Nanobody design against a Micromonospora sigma factor

A tyrosine on one helix of the target, with a pair of leucines at the end of a neighbouring helix, marks the site approached here. The target is a sigma factor from Micromonospora, possibly just one domain of it, and the binder is a 122-residue nanobody. All the structures and binding outcomes below are computed, and none is measured.

Target sequence: MDEDERARLAEFVGSRTPALMRVAYLLTGDRNAAEDLFQSALARTIPKWETIRHADPEGYLRVVMYREQISWWRRLHGGSATDAAPR

Starting nanobody: QVQLQESGGGLVQAGGSLRLSCAVSGSALSNSAMDWYRQAPGKQRELVASLSIVGRANYADSVKGRFTITRDNAKNTVYLQMNSLKPEDTAVYYCHAAVIYLSRGGRLEDYWGQGTQVTVSS

This is the structural model for those sequences.
Amino acid sequence: MDEDERARLAEFVGSRTPALMRVAYLLTGDRNAAEDLFQSALARTIPKWETIRHADPEGYLRVVMYREQISWWRRLHGGSATDAAPR
Amino acid sequence: QVQLQESGGGLVQAGGSLRLSCAVSGSALSNSAMDWYRQAPGKQRELVASLSIVGRANYADSVKGRFTITRDNAKNTVYLQMNSLKPEDTAVYYCHAAVIYLSRGGRLEDYWGQGTQVTVSS
């Protein structure tokens, strides 16, 4: 990733973190877990940044966070008030 | 079209119990974070209980140990069990849903019910 792309990523993260952290918290129900989920999703985004920045990077991150936290767990059973997320 | 309908409010003596229900239509509960808010006259609306999409519950300090939020995915309904009610719990209680739409790029949409009155008499 060249310097220009790194600067664009940093600008995106700086401006969209509040909205993305809200999504992470709605998924996890815990501030620390939400921070971990968001950071994990960002790490998966970095190698694809040059491709996704021309489309919808915020949408990509929302979907990554949802799939990482929710899709696997919900396919296994209809969740209840159990803490299954940390796996 | 997502719609939320609260029920179960009413008049109850201090120390009593009520169970509020929030029936959700137009979306599955499995895609939603669900909350209960309340608003007493002249006060700001406050979060009472929340249930994350994975089912982790959180409560306002004023209701911890007395209130329990649960959901029944088969009935597409969220509940707020309220025990040991106090006059300070008197308010309109609102159900709120935050729904994530994967087909819309993970867009988050907020929906509110119309509210149900809870009145706790001494």

Residues are numbered sequentially along each chain, without an antibody numbering scheme. The tyrosine is target Y66, and the leucines are target L26 and L27, which lead through T28 into a loop at G29 and D30. In the starting model, the binder's CDR1 hydrogen-bonds to Y66 through N31. In CDR2, I53 and V54 pair their backbone with that of the leucines, while R56 and N58 reach the loop. CDR3 lies across target L26, L27, V63 and Y66 and makes polar contacts with target R22 and R62. Each candidate is made from the best design so far, called the reference, and compared with it. Swaps are always in the binder.

1. L102→R, in CDR3, is predicted to diminish binding. The leucine rests on target V63 and Y66, and with arginine the complex can no longer be modelled with confidence. A charged group is probably a poor match for this nonpolar patch, where it would have to give up water without an obvious partner. The starting design remains the reference.

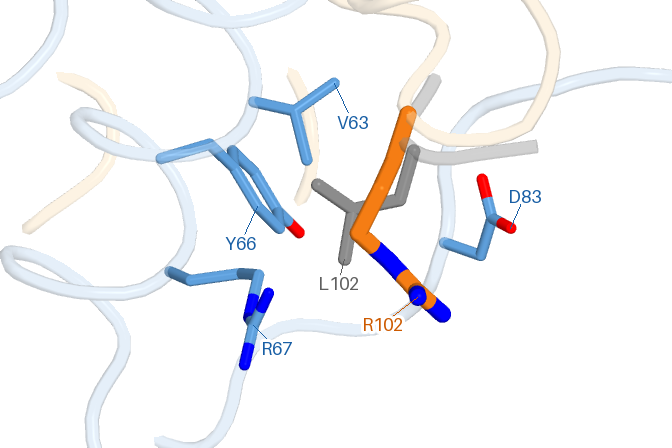
L102→R beside target V63 and Y66, with the old side chain in gray, the new one in orange and target residues in blue. In every panel, a dashed line is a polar contact in that particular model; the discussion ignores those that don't recur across predictions.

2. S52→N, in CDR2, is predicted to be severely damaging. The serine only grazes the target stretch from Y25 to G29, and the asparagine version has no reliable placement. Light contact need not mean spare room: a larger side chain here may push against the target and disturb the backbone pairing next door. S52 stays.

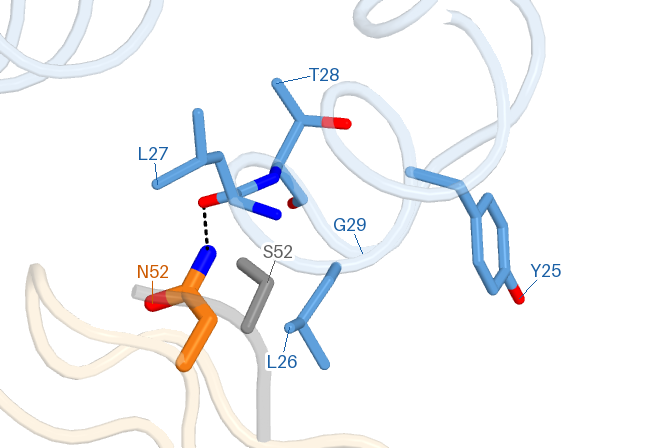
S52→N against the target stretch from Y25 to G29.

3. With G106→A in CDR3, the candidate is expected to be a much weaker binder. The glycine's backbone hydrogen-bonds to target R62, and adding a single methyl group leaves the binding arrangement uncertain. Glycine fits tight spaces and takes backbone angles that other residues resist, and either property could matter here. The swap is dropped.

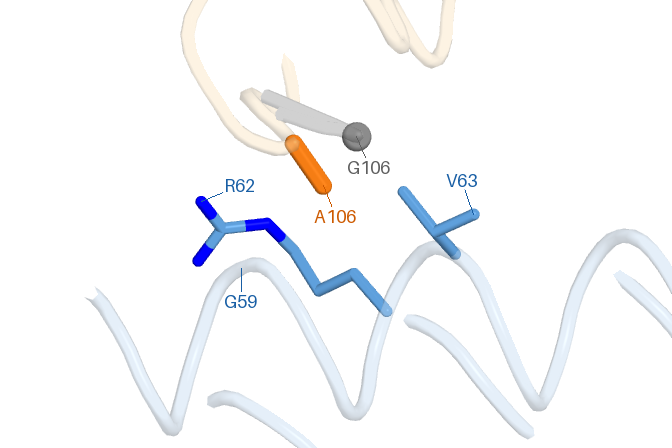
G106→A laid onto the earlier design's pose, near target G59, R62 and V63.

4. G55→D/R107→N, spanning CDR2 and CDR3, is predicted to be damaging. Binder G55 has no consistent contact with the target, and R107 only brushes target R62. The candidate yields no trustworthy complex, which such marginal contacts do not explain. A change in loop shape is possible, but the two swaps cannot be judged separately, and neither is kept.

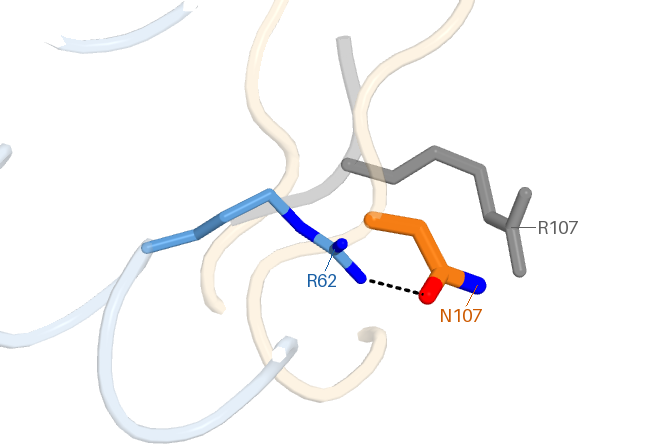
R107→N next to target R62.

5. R56→G, in CDR2, is predicted to diminish binding. The arginine lies over target G29 and D30 and forms a salt bridge with D30. Glycine has no side chain to do either job, and the model cannot settle on a placement. Losing the contact with the target loop, perhaps along with added flexibility in CDR2, is a plausible cause. The reference is unchanged.

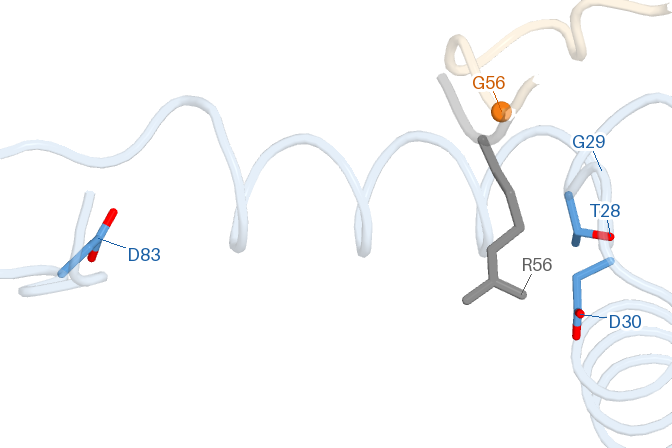
R56→G by target T28, G29 and D30.

6. R56→L is predicted to diminish binding sharply. Leucine keeps some of the arginine's bulk but can form neither a salt bridge nor a side-chain hydrogen bond, and again no dependable complex emerges. Taken with the glycine result, this suggests that the target loop around G29 and D30, with its exposed backbone and acid, prefers a polar neighbour. Leucine is not adopted.

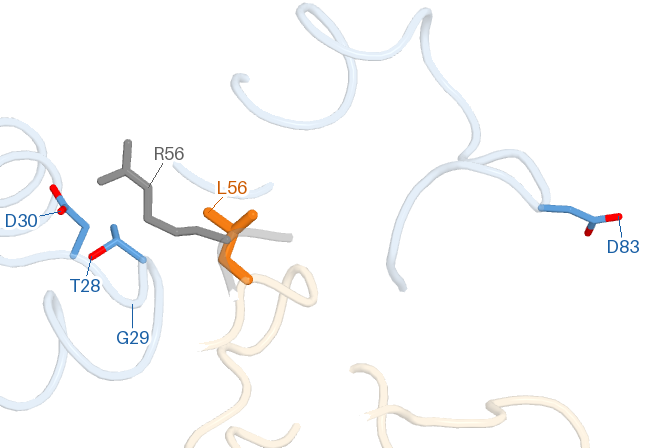
R56→L facing target T28, G29 and D30.

7. L102→P is predicted to boost binding. Where leucine touches both target V63 and Y66, proline lies against Y66 alone, so the gain does not come from wider contact. Proline's ring sits well on aromatic side chains, and it also restricts the backbone, which may hold CDR3 in a shape that suits the site. This candidate becomes the reference.

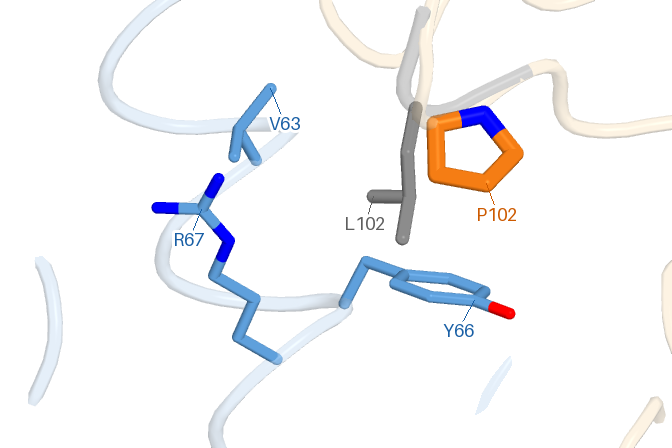
L102→P alongside target V63 and Y66.

8. I53→E/I100→L/P102→F is expected to give a far weaker binder. In the reference, binder I53 sits on target L26 and L27 and shares a backbone hydrogen bond with L26, I100 lies against L27 and Y66, and P102 meets Y66. With all three replaced, the docking is unresolved. Putting an acid against two leucines is chemically unfavorable, but reshaping position 100 or losing the proline could also contribute. All three swaps are discarded.

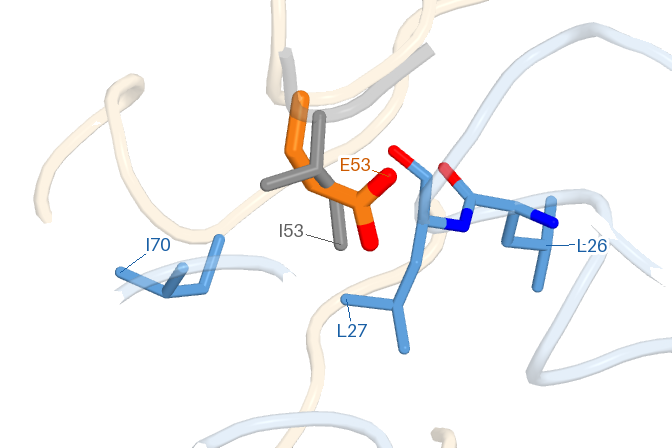
I53→E overlaid on the earlier design's pose, by target L26, L27 and I70.

9. P102→I is predicted to be damaging. Isoleucine touches both target V63 and Y66, as the original leucine does. Elsewhere, though, binder I53 loses its packing against target L26, and the backbone of binder G105 loses its hydrogen bond to target R62. A local contact is thus gained while others slip, which fits the idea that proline helps seat the whole binder. P102 is retained.

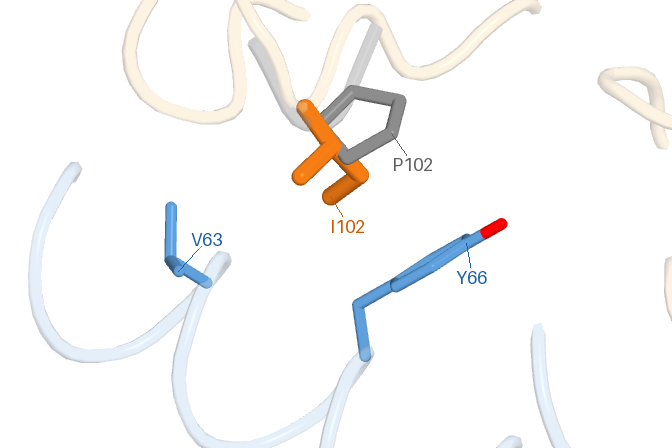
P102→I against target V63 and Y66.

10. N31→L, in CDR1, is predicted to be highly damaging. The asparagine hydrogen-bonds to target Y66, and the leucine version cannot be placed with any certainty. Leucine is about the same size but lacks the amide, so the likely loss is the polar link to the tyrosine. N31 stays in the reference.

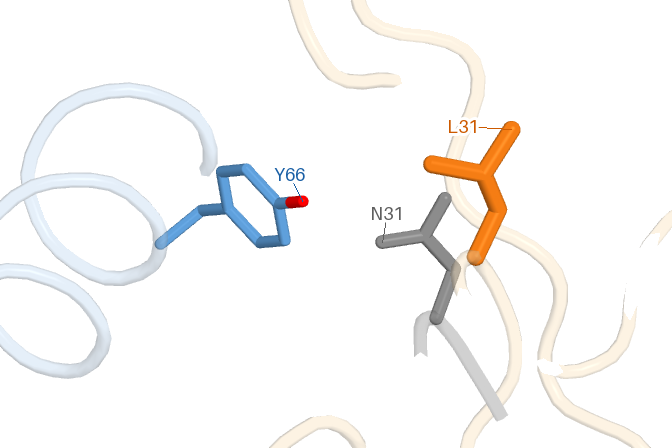
N31→L next to target Y66.

11. R56→N/I100→R/G106→Y is predicted to diminish binding greatly. The swaps remove the arginine that pairs with target D30, put a charge where isoleucine meets target L27 and Y66, and set a large ring where glycine's backbone bonds to target R62. No credible complex results. Position 106 is a suspect, since even alanine fares badly there, but this combination gives no verdict on any single swap. It is set aside.

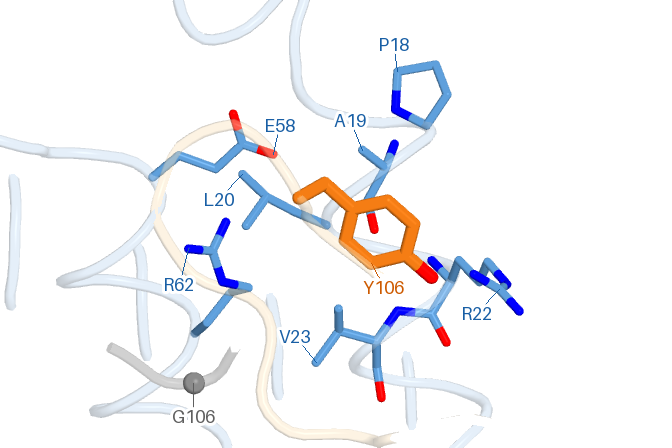
G106→Y placed on the earlier design's pose, near target R22, V23 and R62.

12. V54→I/G105→R is predicted to be advantageous. In the current reference, binder V54 contacts target T28 and W73. The slightly longer isoleucine keeps these, reaches target Q69 and makes the backbone hydrogen bond with L27, recovering contacts that valine has in the starting model. In CDR3, R105 keeps the glycine's backbone bond to target R62, while its side chain lies over target G59 and forms a salt bridge with target D56. Both changes look useful, though their shares of the gain are unknown. The pair is carried into a new reference.

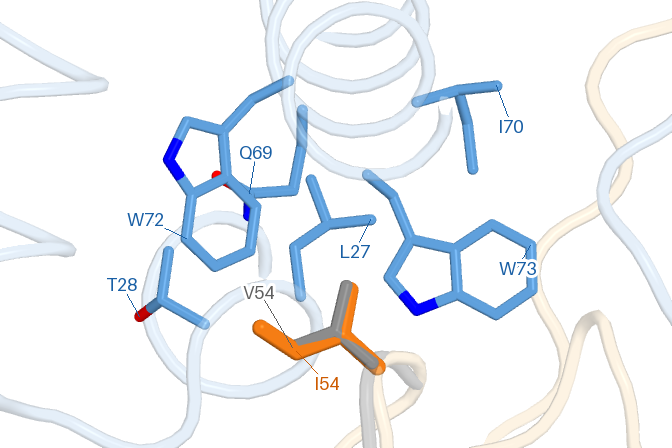
V54→I among target L27, T28, Q69 and W73.

13. S30→T/N31→S, both in CDR1, is expected to make a weaker binder. Binder S30 only skims target P86 and R87, while N31 hydrogen-bonds to target Y66. Neither replacement holds a steady contact, although binder I100 picks up packing against target L27. Serine is polar but probably too short to reach the tyrosine. That reading agrees with N31→L, though the swap at position 30 may also play a part. The reference stands.

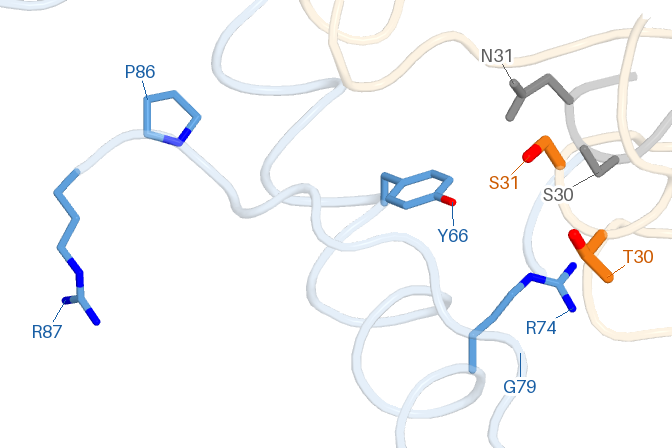
S30→T/N31→S with target Y66, P86 and R87.

14. S30→D/R107→P is predicted to be very damaging. Both original residues are peripheral, with S30 just reaching target P86 and R87, and R107 just reaching target R62. The candidate nevertheless has no well-defined bound arrangement, so the contacts offer little explanation. Proline might distort the backbone immediately after the sensitive G106, but the aspartate cannot be ruled out. Neither swap goes forward.

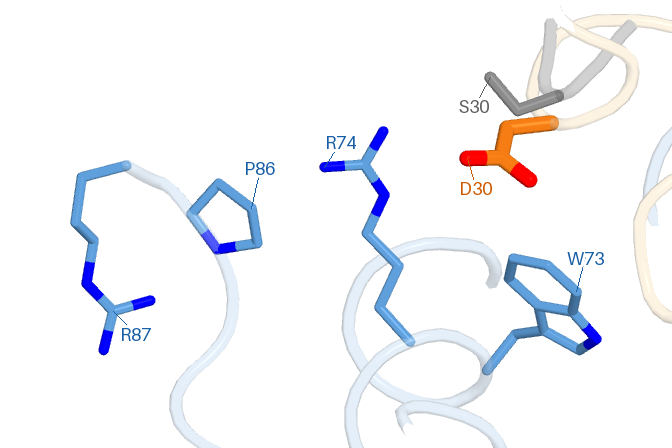
S30→D near target R74, P86 and R87.

15. R56→N/R107→E/L108→V is predicted to boost binding. Binder N56 gives up the salt bridge with target D30, but stays against G29 and hydrogen-bonds to the backbone of T28. This loop can therefore be held without a positive charge, and asparagine offers a polar group that glycine and leucine lack. E107, like the arginine before it, makes only glancing contact with target R62, though its opposite charge may suit that neighbour better. V108 keeps leucine's contact with target L26 and loses the one with R22. Elsewhere, binder S52 gains a hydrogen bond to the T28 backbone and I100 gains packing on L27. The improvement belongs to the three swaps together, and they enter the reference.

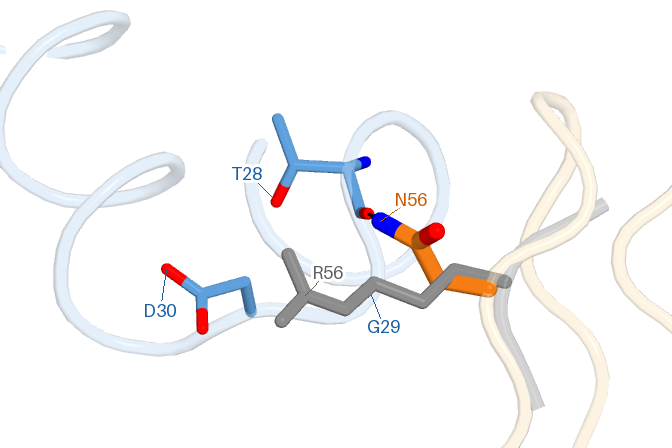
R56→N beside target T28, G29 and D30.

16. With G106→D/E107→D, the candidate is expected to be a much weaker binder. In the reference, the G106 backbone bonds to target R62 and E107 lightly touches it. Two aspartates near an arginine might seem attractive, yet the modelled interface becomes unreliable. Every candidate that replaces G106 does much worse, which points to the lost glycine, although shortening the acid at 107 is not tested alone. The swaps are not kept.

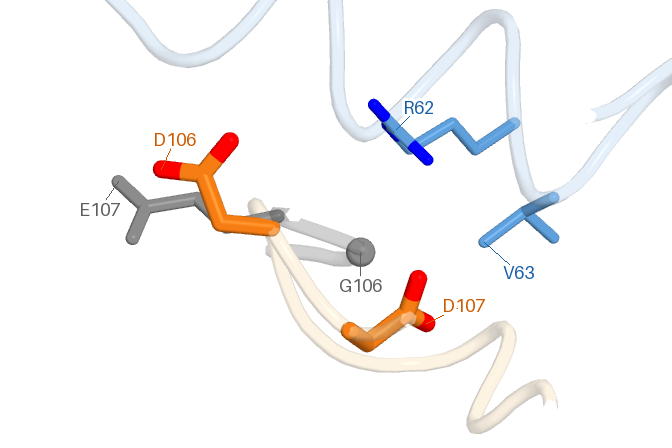
G106→D/E107→D by target R62 and V63.

The best design overall is candidate 15, which carries V54→I/R56→N/L102→P/G105→R/R107→E/L108→V. Its interface is modelled with confidence, and it is predicted to bind far better than the starting nanobody.

Final nanobody: QVQLQESGGGLVQAGGSLRLSCAVSGSALSNSAMDWYRQAPGKQRELVASLSIIGNANYADSVKGRFTITRDNAKNTVYLQMNSLKPEDTAVYYCHAAVIYPSRRGEVEDYWGQGTQVTVSS

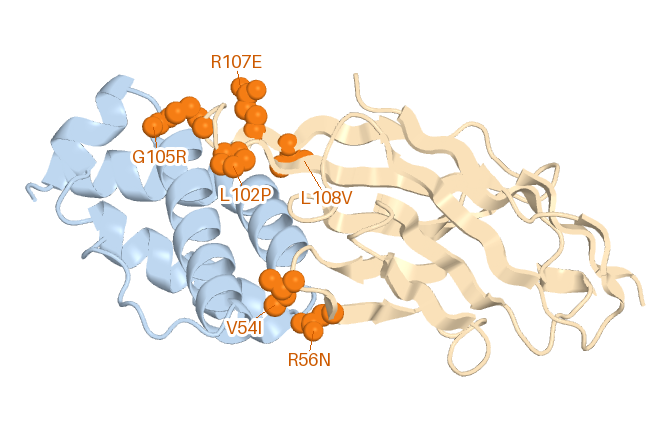
The whole final complex, with the target in pale blue, the binder in pale orange and the side chains that differ from the start as orange spheres.

What the predictions favor on this target is a nonpolar centre edged with well-placed polar groups. Binder A33, I53, A98, I100 and V108 cover target L26 and L27, while I53 and I54 pair with their backbone and I54 extends to Q69 and W73. Target Y66 is best served by asparagine at binder position 31, with I100 and a compact, rigid proline at 102 against it. The target stretch from T28 to G29 suits small polar side chains, namely binder S52, N56 and N58. On the other flank, binder R105 pairs with target D56, binder D110 pairs with target R22, and the backbone at 105 and 106 holds target R62. The roles of A33, N58, A98 and D110 rest on modelled contacts alone, and the swaps at 54, 56, 105, 107 and 108 are supported only in combination.

The predictions argue against replacing G106, enlarging S52, losing the amide at 31, putting glycine or leucine at 56, or putting arginine at 102. Charges at 53 and 100 also look unpromising, though they appear only alongside other swaps.